Interviewer: The target is a DUF1931 family protein from Pseudomonadota.

Target sequence: MIAQLPSDKMPPPRPEGVRQFQRLFREAAGLNLDKADLKRYEEFIDHRIYRLLLRAEANAKAGSDVLIEPWDLPITAGLQECIEQFRKMDETIELAPILDRLAHRPPLQYSYSDETEAMLPDIAGGLGIALARALKIIEPDLKNPQTRQWELGSRIFELLL

Starting binder: SEAAALRDAYAATNREYQRRKRRRYRRRRRRRRRGDDDDDDDDDDDDADDYRDQLLWNRLLSLEELILRFLAAQ

Folding the sequences together gives this model.
Amino acid sequence: MIAQLPSDKMPPPRPEGVRQFQRLFREAAGLNLDKADLKRYEEFIDHRIYRLLLRAEANAKAGSDVLIEPWDLPITAGLQECIEQFRKMDETIELAPILDRLAHRPPLQYSYSDETEAMLPDIAGGLGIALARALKIIEPDLKNPQTRQWELGSRIFELLL
Amino acid sequence: SEAAALRDAYAATNREYQRRKRRRYRRRRRRRRRGDDDDDDDDDDDDADDYRDQLLWNRLLSLEELILRFLAAQ
């Protein structure tokens, strides 16, 4: 009998999200990912988006904006290229789960404009492609990333992005 | 050091790239707000701006890959 159930009854990854995530890495870089990798992928995405929004908030403040606007987002050239690649892939990432996970982080002082909020799914997809491509550049024969490659990728993007 | 020089080159180039991107975005937003009586506002930025944007873009892609490979080798 379940004597103590976690209060968050939430399953770990969503099954449909698992297939989408695996397809993204296979299409982008020929990488085969396990279901267990989805949680560390989502943590990578959430962390990078939150850091991007923190920097966008600083830019909005410096530019006297009242909301975080698309032009406040300091998206790099490489990330922009990956966002554009994601848009061509006919994949759709849902906005609501991204916002739900962001709500667990310390709140920003600025709200996002509707246009900025609408970009978050494409940014998430672009970040996935960027990570996949970076792992393959670092290790061209890689097929199945392990903990070491995930940790290296996360550290590299912390310094690069 | 070599690492610091690479980071400085990237930061300077990226700063200019982001500045130009912000300007383009804000200009487009203002034209939409005014209801645009213009037929060819895309021409206001002319070929020289496009050429410089492409040069900055290509340089940033190269620097980003170099930094990635440098960090991976550490």

Designer: Every structure and outcome here is a computed prediction, with no experiment behind it.

Interviewer: The first trial is Arg26Met, in the binder's first helix. Arg26 forms a salt bridge with the target's Asp65 and rests against its Trp71. How well does this variant bind?

Designer: Probably better than before, and it becomes the incumbent. Met26 gives up the salt bridge but stays against Trp71. A flexible, nonpolar side chain may suit that aromatic surface well enough to make the charge dispensable.

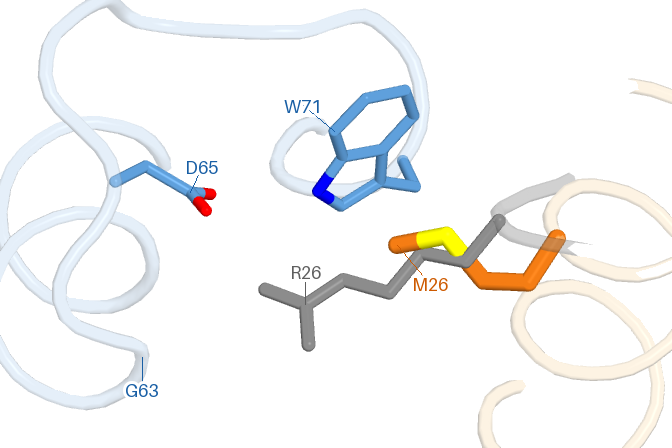
Arg26Met beside the target's Asp65 and Trp71, with the old side chain gray, the new one orange and target residues blue. Each close-up shows one of several predicted models, with close polar atoms joined by dashes; the text goes by what most predictions agree on, which may be fewer bonds.

Interviewer: Next come Arg29Gly and, in the second helix, Trp57Arg, Ile67Val and Ala72Ser. On the target, Arg29 meets Trp71 and pairs with Glu115, Trp57 covers Ala77, Gln80 and Glu81, Ile67 touches Leu160, and Ala72 touches Ile138. Do these improve binding, or are they a liability?

Designer: They're predicted to be a large liability, so the incumbent stays. Arg57 gains salt bridges to the target's Glu81 and Glu84 but leaves Ala77 and Gln80, while Gly29 loses steady contact. Val67 and Ser72 keep their partners. Lost packing may outweigh the new charge pairs, though no single substitution can be blamed.

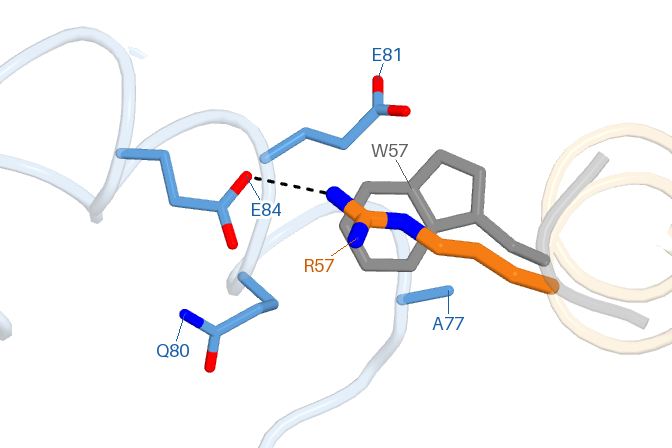
Trp57Arg with the target's Ala77, Gln80, Glu81 and Glu84.

Interviewer: Consider Glu64Gln with Arg69His. Glu64 hydrogen-bonds to the target's backbone at Ala77 and Gly78, and Arg69 lies against its Ile137. Does the pair raise, lower or preserve binding?

Designer: It sharply lowers predicted binding, and the binder can't be placed reliably. Glutamine may be a poorer partner for backbone NH groups than a carboxylate, but the histidine could also contribute.

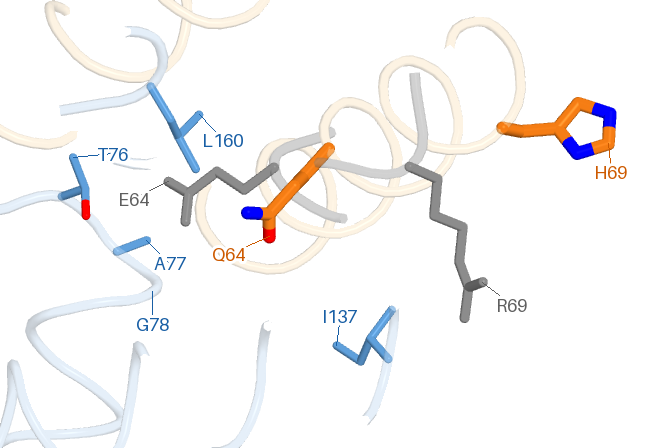
Glu64Gln and Arg69His overlaid on the earlier pose, near the target's Ala77, Gly78 and Ile137.

Interviewer: Is Arg69Leu alone, at that contact with the target's Ile137, likely to strengthen binding?

Designer: No, it probably weakens it, and we keep the incumbent. Leu69 still touches Ile137, so the contacts don't explain the decline.

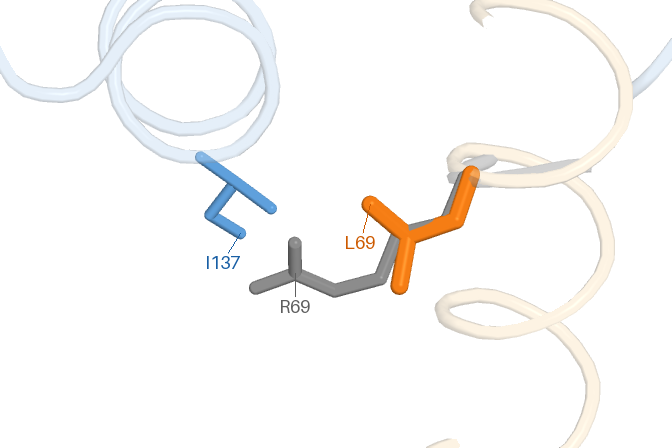
Arg69Leu beside the target's Ile137.

Interviewer: Now take Arg22Met, Glu64Thr, Glu65Trp and Leu71Tyr. On the target, Arg22 lies on Trp71 and pairs with Asp72, Glu64 holds the Ala77 and Gly78 backbone, Glu65 grazes Ile137, and Leu71 meets Ile156 and Leu159. Is this an improvement over the incumbent?

Designer: No, it's a big predicted step backward, with no dependable binding position. Removing polar anchors and adding bulky rings could both hurt, and this trial can't separate them.

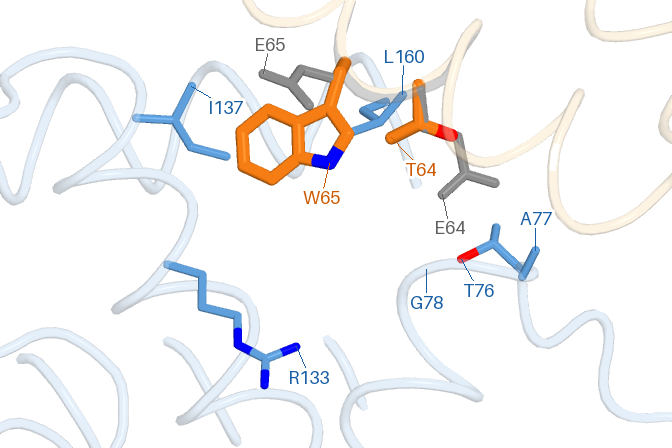
Glu64Thr and Glu65Trp overlaid on the earlier pose, near the target's Ala77, Gly78 and Ile137.

Interviewer: What about Arg22Ala, Leu61Met, Ile67Tyr and Arg69Leu? Arg22 engages the target's Trp71 and Asp72, Leu61 its Ala77 and Glu81, Ile67 its Leu160, and Arg69 its Ile137. How well does that bind?

Designer: Probably far less well, and the modelled arrangement becomes uncertain. Arg69Leu is already unfavorable alone. Alanine at 22 also cannot form a salt bridge, which may add to the loss.

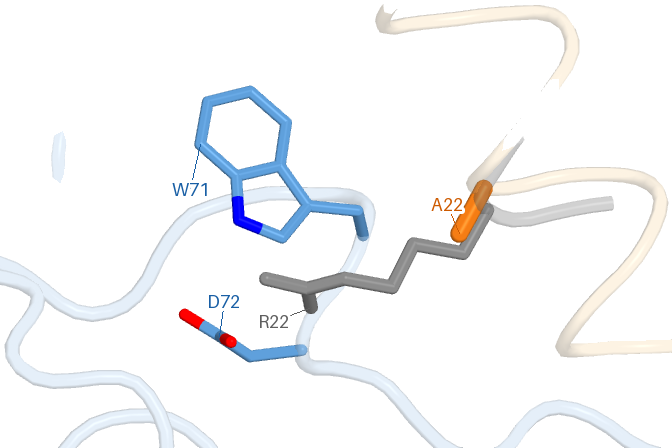
Arg22Ala overlaid on the earlier pose, beside the target's Trp71 and Asp72.

Interviewer: Gln18, in the first helix, sits against the target's Pro74 and hydrogen-bonds to its Ile75 backbone. Does Gln18Ile help binding or hurt it?

Designer: It hurts badly in the prediction, leaving no convincing docked structure. Isoleucine's side chain can't hydrogen-bond, so this target loop likely needs a polar partner for its backbone.

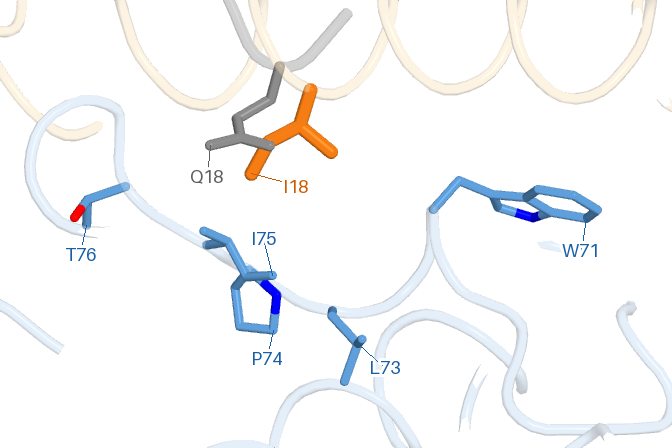
Gln18Ile beside the target's Pro74, Ile75 and Thr76.

Interviewer: Consider Glu64Met by itself, replacing the residue bonded to the target's Ala77 and Gly78 backbone. Is binding raised, lowered or preserved?

Designer: Predicted binding falls steeply, and the binder's placement is unresolved. This isolates position 64. Methionine has similar reach but no carboxylate, suggesting that the acidic group matters.

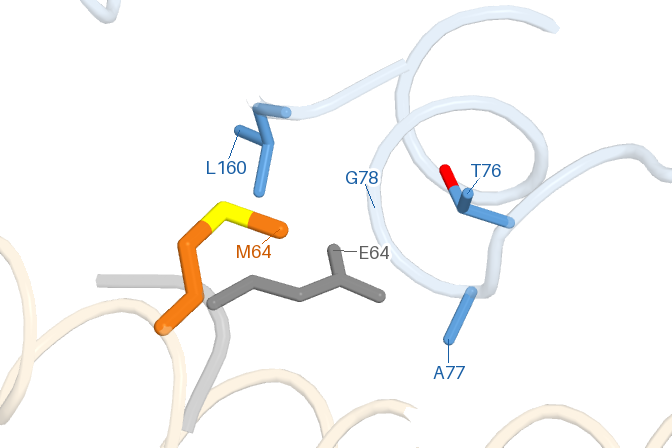
Glu64Met overlaid on the earlier pose, near the target's Ala77, Gly78 and Leu160.

Interviewer: The next trial pairs Tyr25Met with Trp57Tyr. Tyr25 lies on the target's Pro70 and Trp71 and hydrogen-bonds to its Glu115, while Trp57 covers its Ala77, Gln80 and Glu81. Is this likely to strengthen binding?

Designer: Yes, likely, and both substitutions enter the incumbent. Met25 keeps Pro70 and Trp71 but drops the hydrogen bond. Tyr57 retains Ala77 and Gln80 and hydrogen-bonds to Glu81's side chain and backbone, while the binder's Leu61 loses touch with Glu81. A ring with a hydroxyl may suit this partly polar patch, though either substitution could drive the gain.

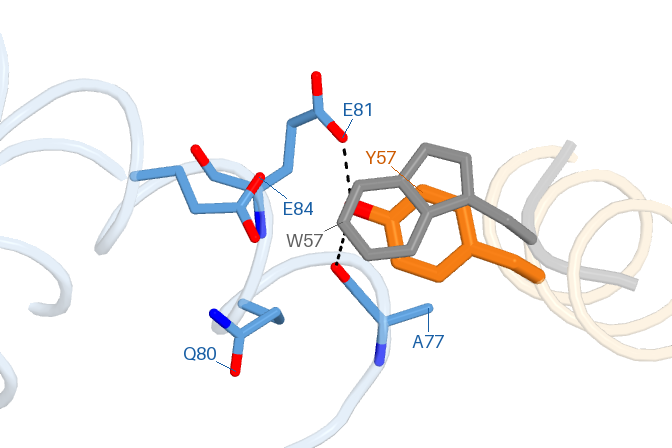
Trp57Tyr with the target's Ala77, Gln80 and Glu81.

Interviewer: Now come Arg22Met, Glu64Asp, Leu68Lys and Leu71Tyr. On the target, Arg22 touches Trp71, Glu64 bonds to the Gly78 backbone, Leu68 nestles among Ala134, Ile137, Ile138 and Ile156, and Leu71 touches Ile156 and Leu159. Does this improve on the incumbent?

Designer: No, it's predicted to be far worse, without a trustworthy pose. Lysine brings charge to a hydrophobic patch, and aspartate shortens the reach at 64. Both are plausible causes, but neither is tested alone.

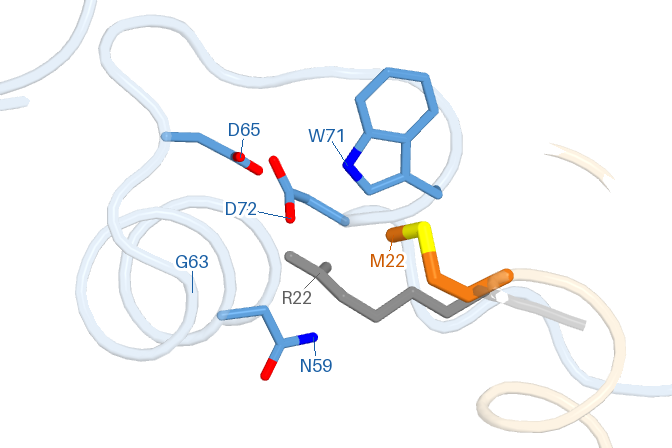
Arg22Met overlaid on the earlier pose, near the target's Asp65, Trp71 and Asp72.

Interviewer: Take Arg7Leu, Glu16Arg, Leu60Ala and Glu65Leu. Leu60 rests on the target's Ala77, and the other three have no consistent target contact. How well does this variant bind?

Designer: Probably better, and all four carry forward. Leu65 now packs against the target's Ile137, Ala60 only brushes Ala77, and positions 7 and 16 stay uninvolved. Elsewhere, the binder's Tyr10 gains packing and a backbone hydrogen bond at the target's Leu160, and its Asn14 reaches Thr76. Meanwhile the binder's Lys21 and Glu64 lose their backbone bonds, and Leu68 leaves the target's Ile138. The binder seems to settle differently, perhaps helped by the new hydrophobic contact, but the credit belongs to the set.

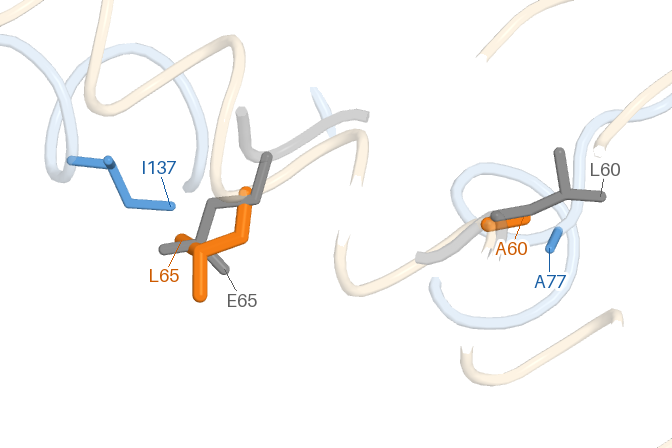
Leu60Ala and Glu65Leu with the target's Ala77 and Ile137.

Interviewer: Met26 lies on the target's Trp71, and the binder's Leu71 touches the target's Ile156. Are Met26Lys and Leu71Ile a benefit or a liability?

Designer: Neither; they're predicted to be about neutral, so they aren't adopted. Lys26 still lies on Trp71, presumably through its hydrocarbon stem, and Ile71 trades the target's Ile156 for Ile138. Similar packing may explain the similar result.

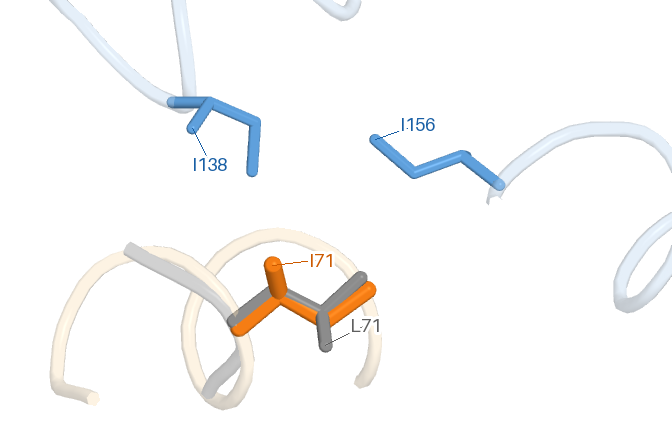
Leu71Ile with the target's Ile138 and Ile156.

Interviewer: Consider Gln18Asn with Lys21Trp. Gln18 packs against the target's Pro74 and Ile75 and bonds to the backbone of both, and Lys21 hydrogen-bonds to its Gln80. What happens to binding?

Designer: It's predicted to drop, so the incumbent stands. Asn18 keeps only its packing on Pro74, and Trp21 turns to the target's Pro70 and Trp71. The binder's Tyr17 also loses the target's Thr76 and Ala77, and Tyr10 loses its hydrogen bond. Asparagine may be too short to reach the loop backbone, though tryptophan's bulk could also shift the helix.

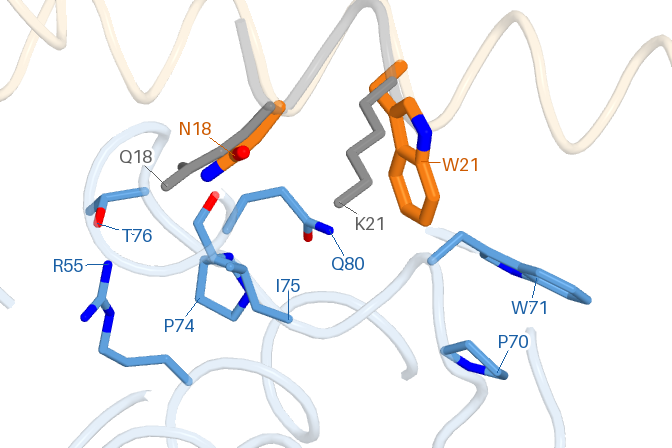
Gln18Asn and Lys21Trp with the target's Pro70, Trp71, Pro74, Ile75 and Gln80.

Interviewer: Tyr17 lies across the target's Thr76 and Ala77. Is Tyr17Thr likely to strengthen binding?

Designer: No, it probably weakens it greatly, and no clear binding mode emerges. Threonine is likely too small to cover the surface that the ring does. Its branched side chain also favors helices less.

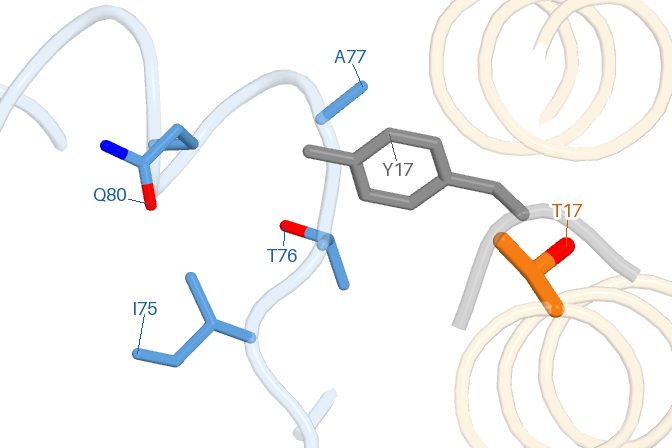
Tyr17Thr beside the target's Thr76 and Ala77.

Interviewer: The binder's Ala72, near the end of its second helix, touches the target's Ile138. Is Ala72Val an improvement over the incumbent?

Designer: No, it's a predicted step backward. Val72 still touches Ile138, but the binder's Tyr10 and Asn14 lose the target's Leu160 and Thr76, while Lys21 and Glu64 regain their backbone bonds. The extra bulk may push the binder toward its earlier seating.

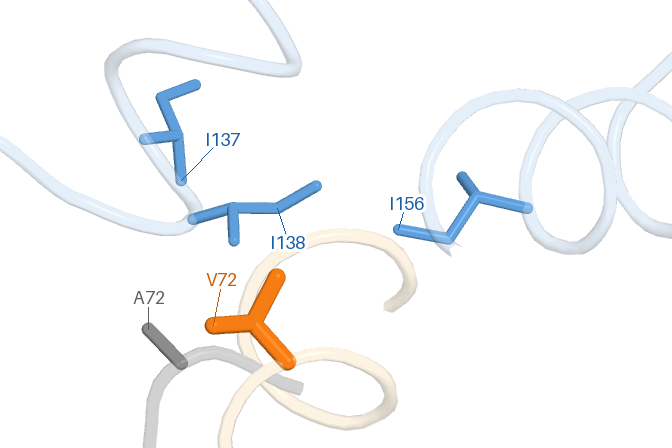
Ala72Val with the target's Ile137, Ile138 and Ile156.

Interviewer: Next are Tyr17Phe, Tyr57Ile, Glu64Met and Leu65Val. On the target, Tyr17 covers Thr76 and Ala77, Tyr57 meets Ala77, Gln80 and Glu81, Glu64 now rests on Leu160, and Leu65 touches Ile137. How well does this bind?

Designer: Probably much less well, with the binder's position left in doubt. Glu64Met is damaging alone in an earlier design, and Ile57 can't hydrogen-bond to Glu81. That leaves open whether phenylalanine would serve at 17.

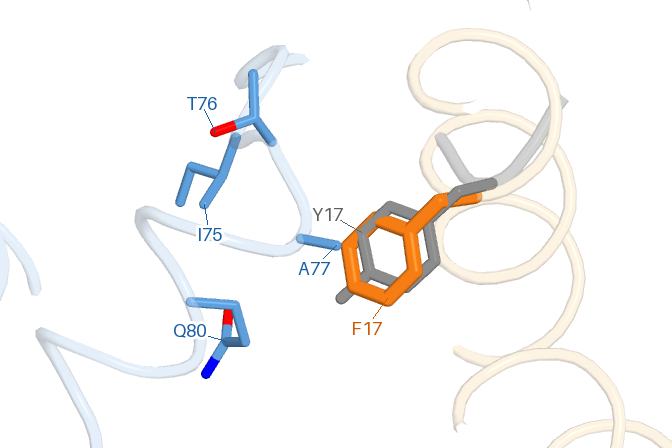
Tyr17Phe beside the target's Thr76 and Ala77.

Interviewer: Do Tyr17His and Glu64Gln improve binding or impair it? Tyr17 lies on the target's Thr76 and Ala77, and Glu64 on its Leu160.

Designer: They're predicted to impair it severely, and the complex has no reliable arrangement. Histidine's smaller, more polar ring may cover the patch poorly. Every variant replacing Glu64 also fares badly, although its present packing contact doesn't explain why.

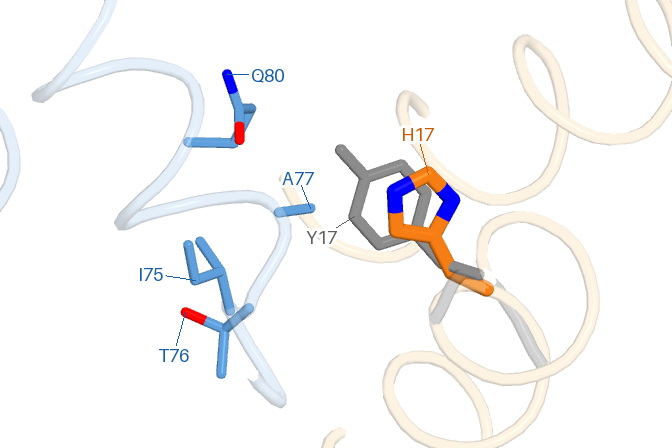
Tyr17His beside the target's Thr76 and Ala77.

Interviewer: Consider Asp50Ala, in the second helix, where Asp50 makes no lasting target contact. Does it raise, lower or preserve binding?

Designer: It's expected to preserve it, and the incumbent stays. Ala50 makes no steady contact either, which probably explains the indifference.

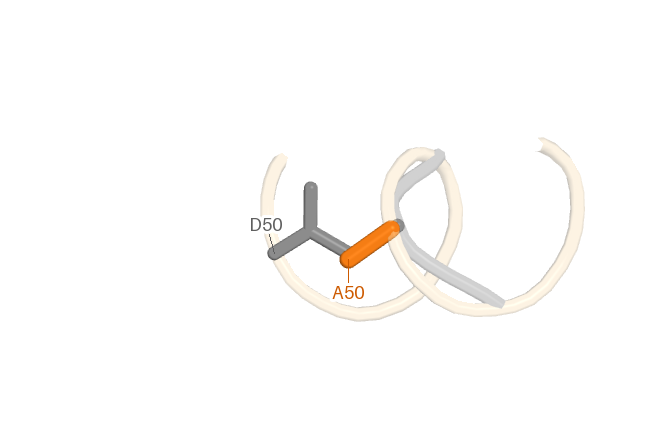
Asp50Ala, with no target residue close enough to be drawn.

Interviewer: Which design is best overall?

Designer: The one carrying Arg7Leu, Glu16Arg, Tyr25Met, Arg26Met, Trp57Tyr, Leu60Ala and Glu65Leu. It's predicted to bind far better than the start, with a confidently modelled interface.

Its sequence: SEAAALLDAYAATNRRYQRRKRRRMMRRRRRRRRGDDDDDDDDDDDDADDYRDQLLYNRALSLELLILRFLAAQ

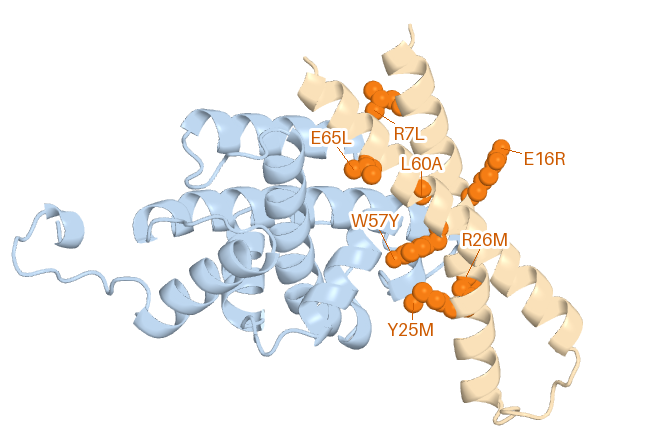
The final complex, with the target pale blue, the binder pale orange and the side chains that differ from the start as orange spheres.

Interviewer: What does this target want from a binder?

Designer: Along the target's Pro74 to Ala77, the predictions favor a large ring at binder position 17 and glutamine at 18, long enough to hydrogen-bond to the backbone. Tyr10 and Asn14 add backbone bonds at the target's Leu160 and Ala77. Around the target's Trp71, they favor methionines at 25 and 26, with Arg22 and Arg29 pairing with nearby acidic residues, though those arginines are never changed alone.

On the second helix, the best design uses Tyr57 to pack and hydrogen-bond by the target's Gln80 and Glu81. Its Leu65, Ile67, Leu68 and Leu71 cover the hydrophobic surface formed by the target's Ala134, Ile137, Ile156 and Leu160. The predictions also favor keeping Glu64, Arg69 and a small Ala72.

They argue against nonpolar replacements at 18, 64 or 69, a small residue at 17 and extra bulk at 72. More tentatively, they discourage charge at 68 and trading the ring at 57 for salt bridges.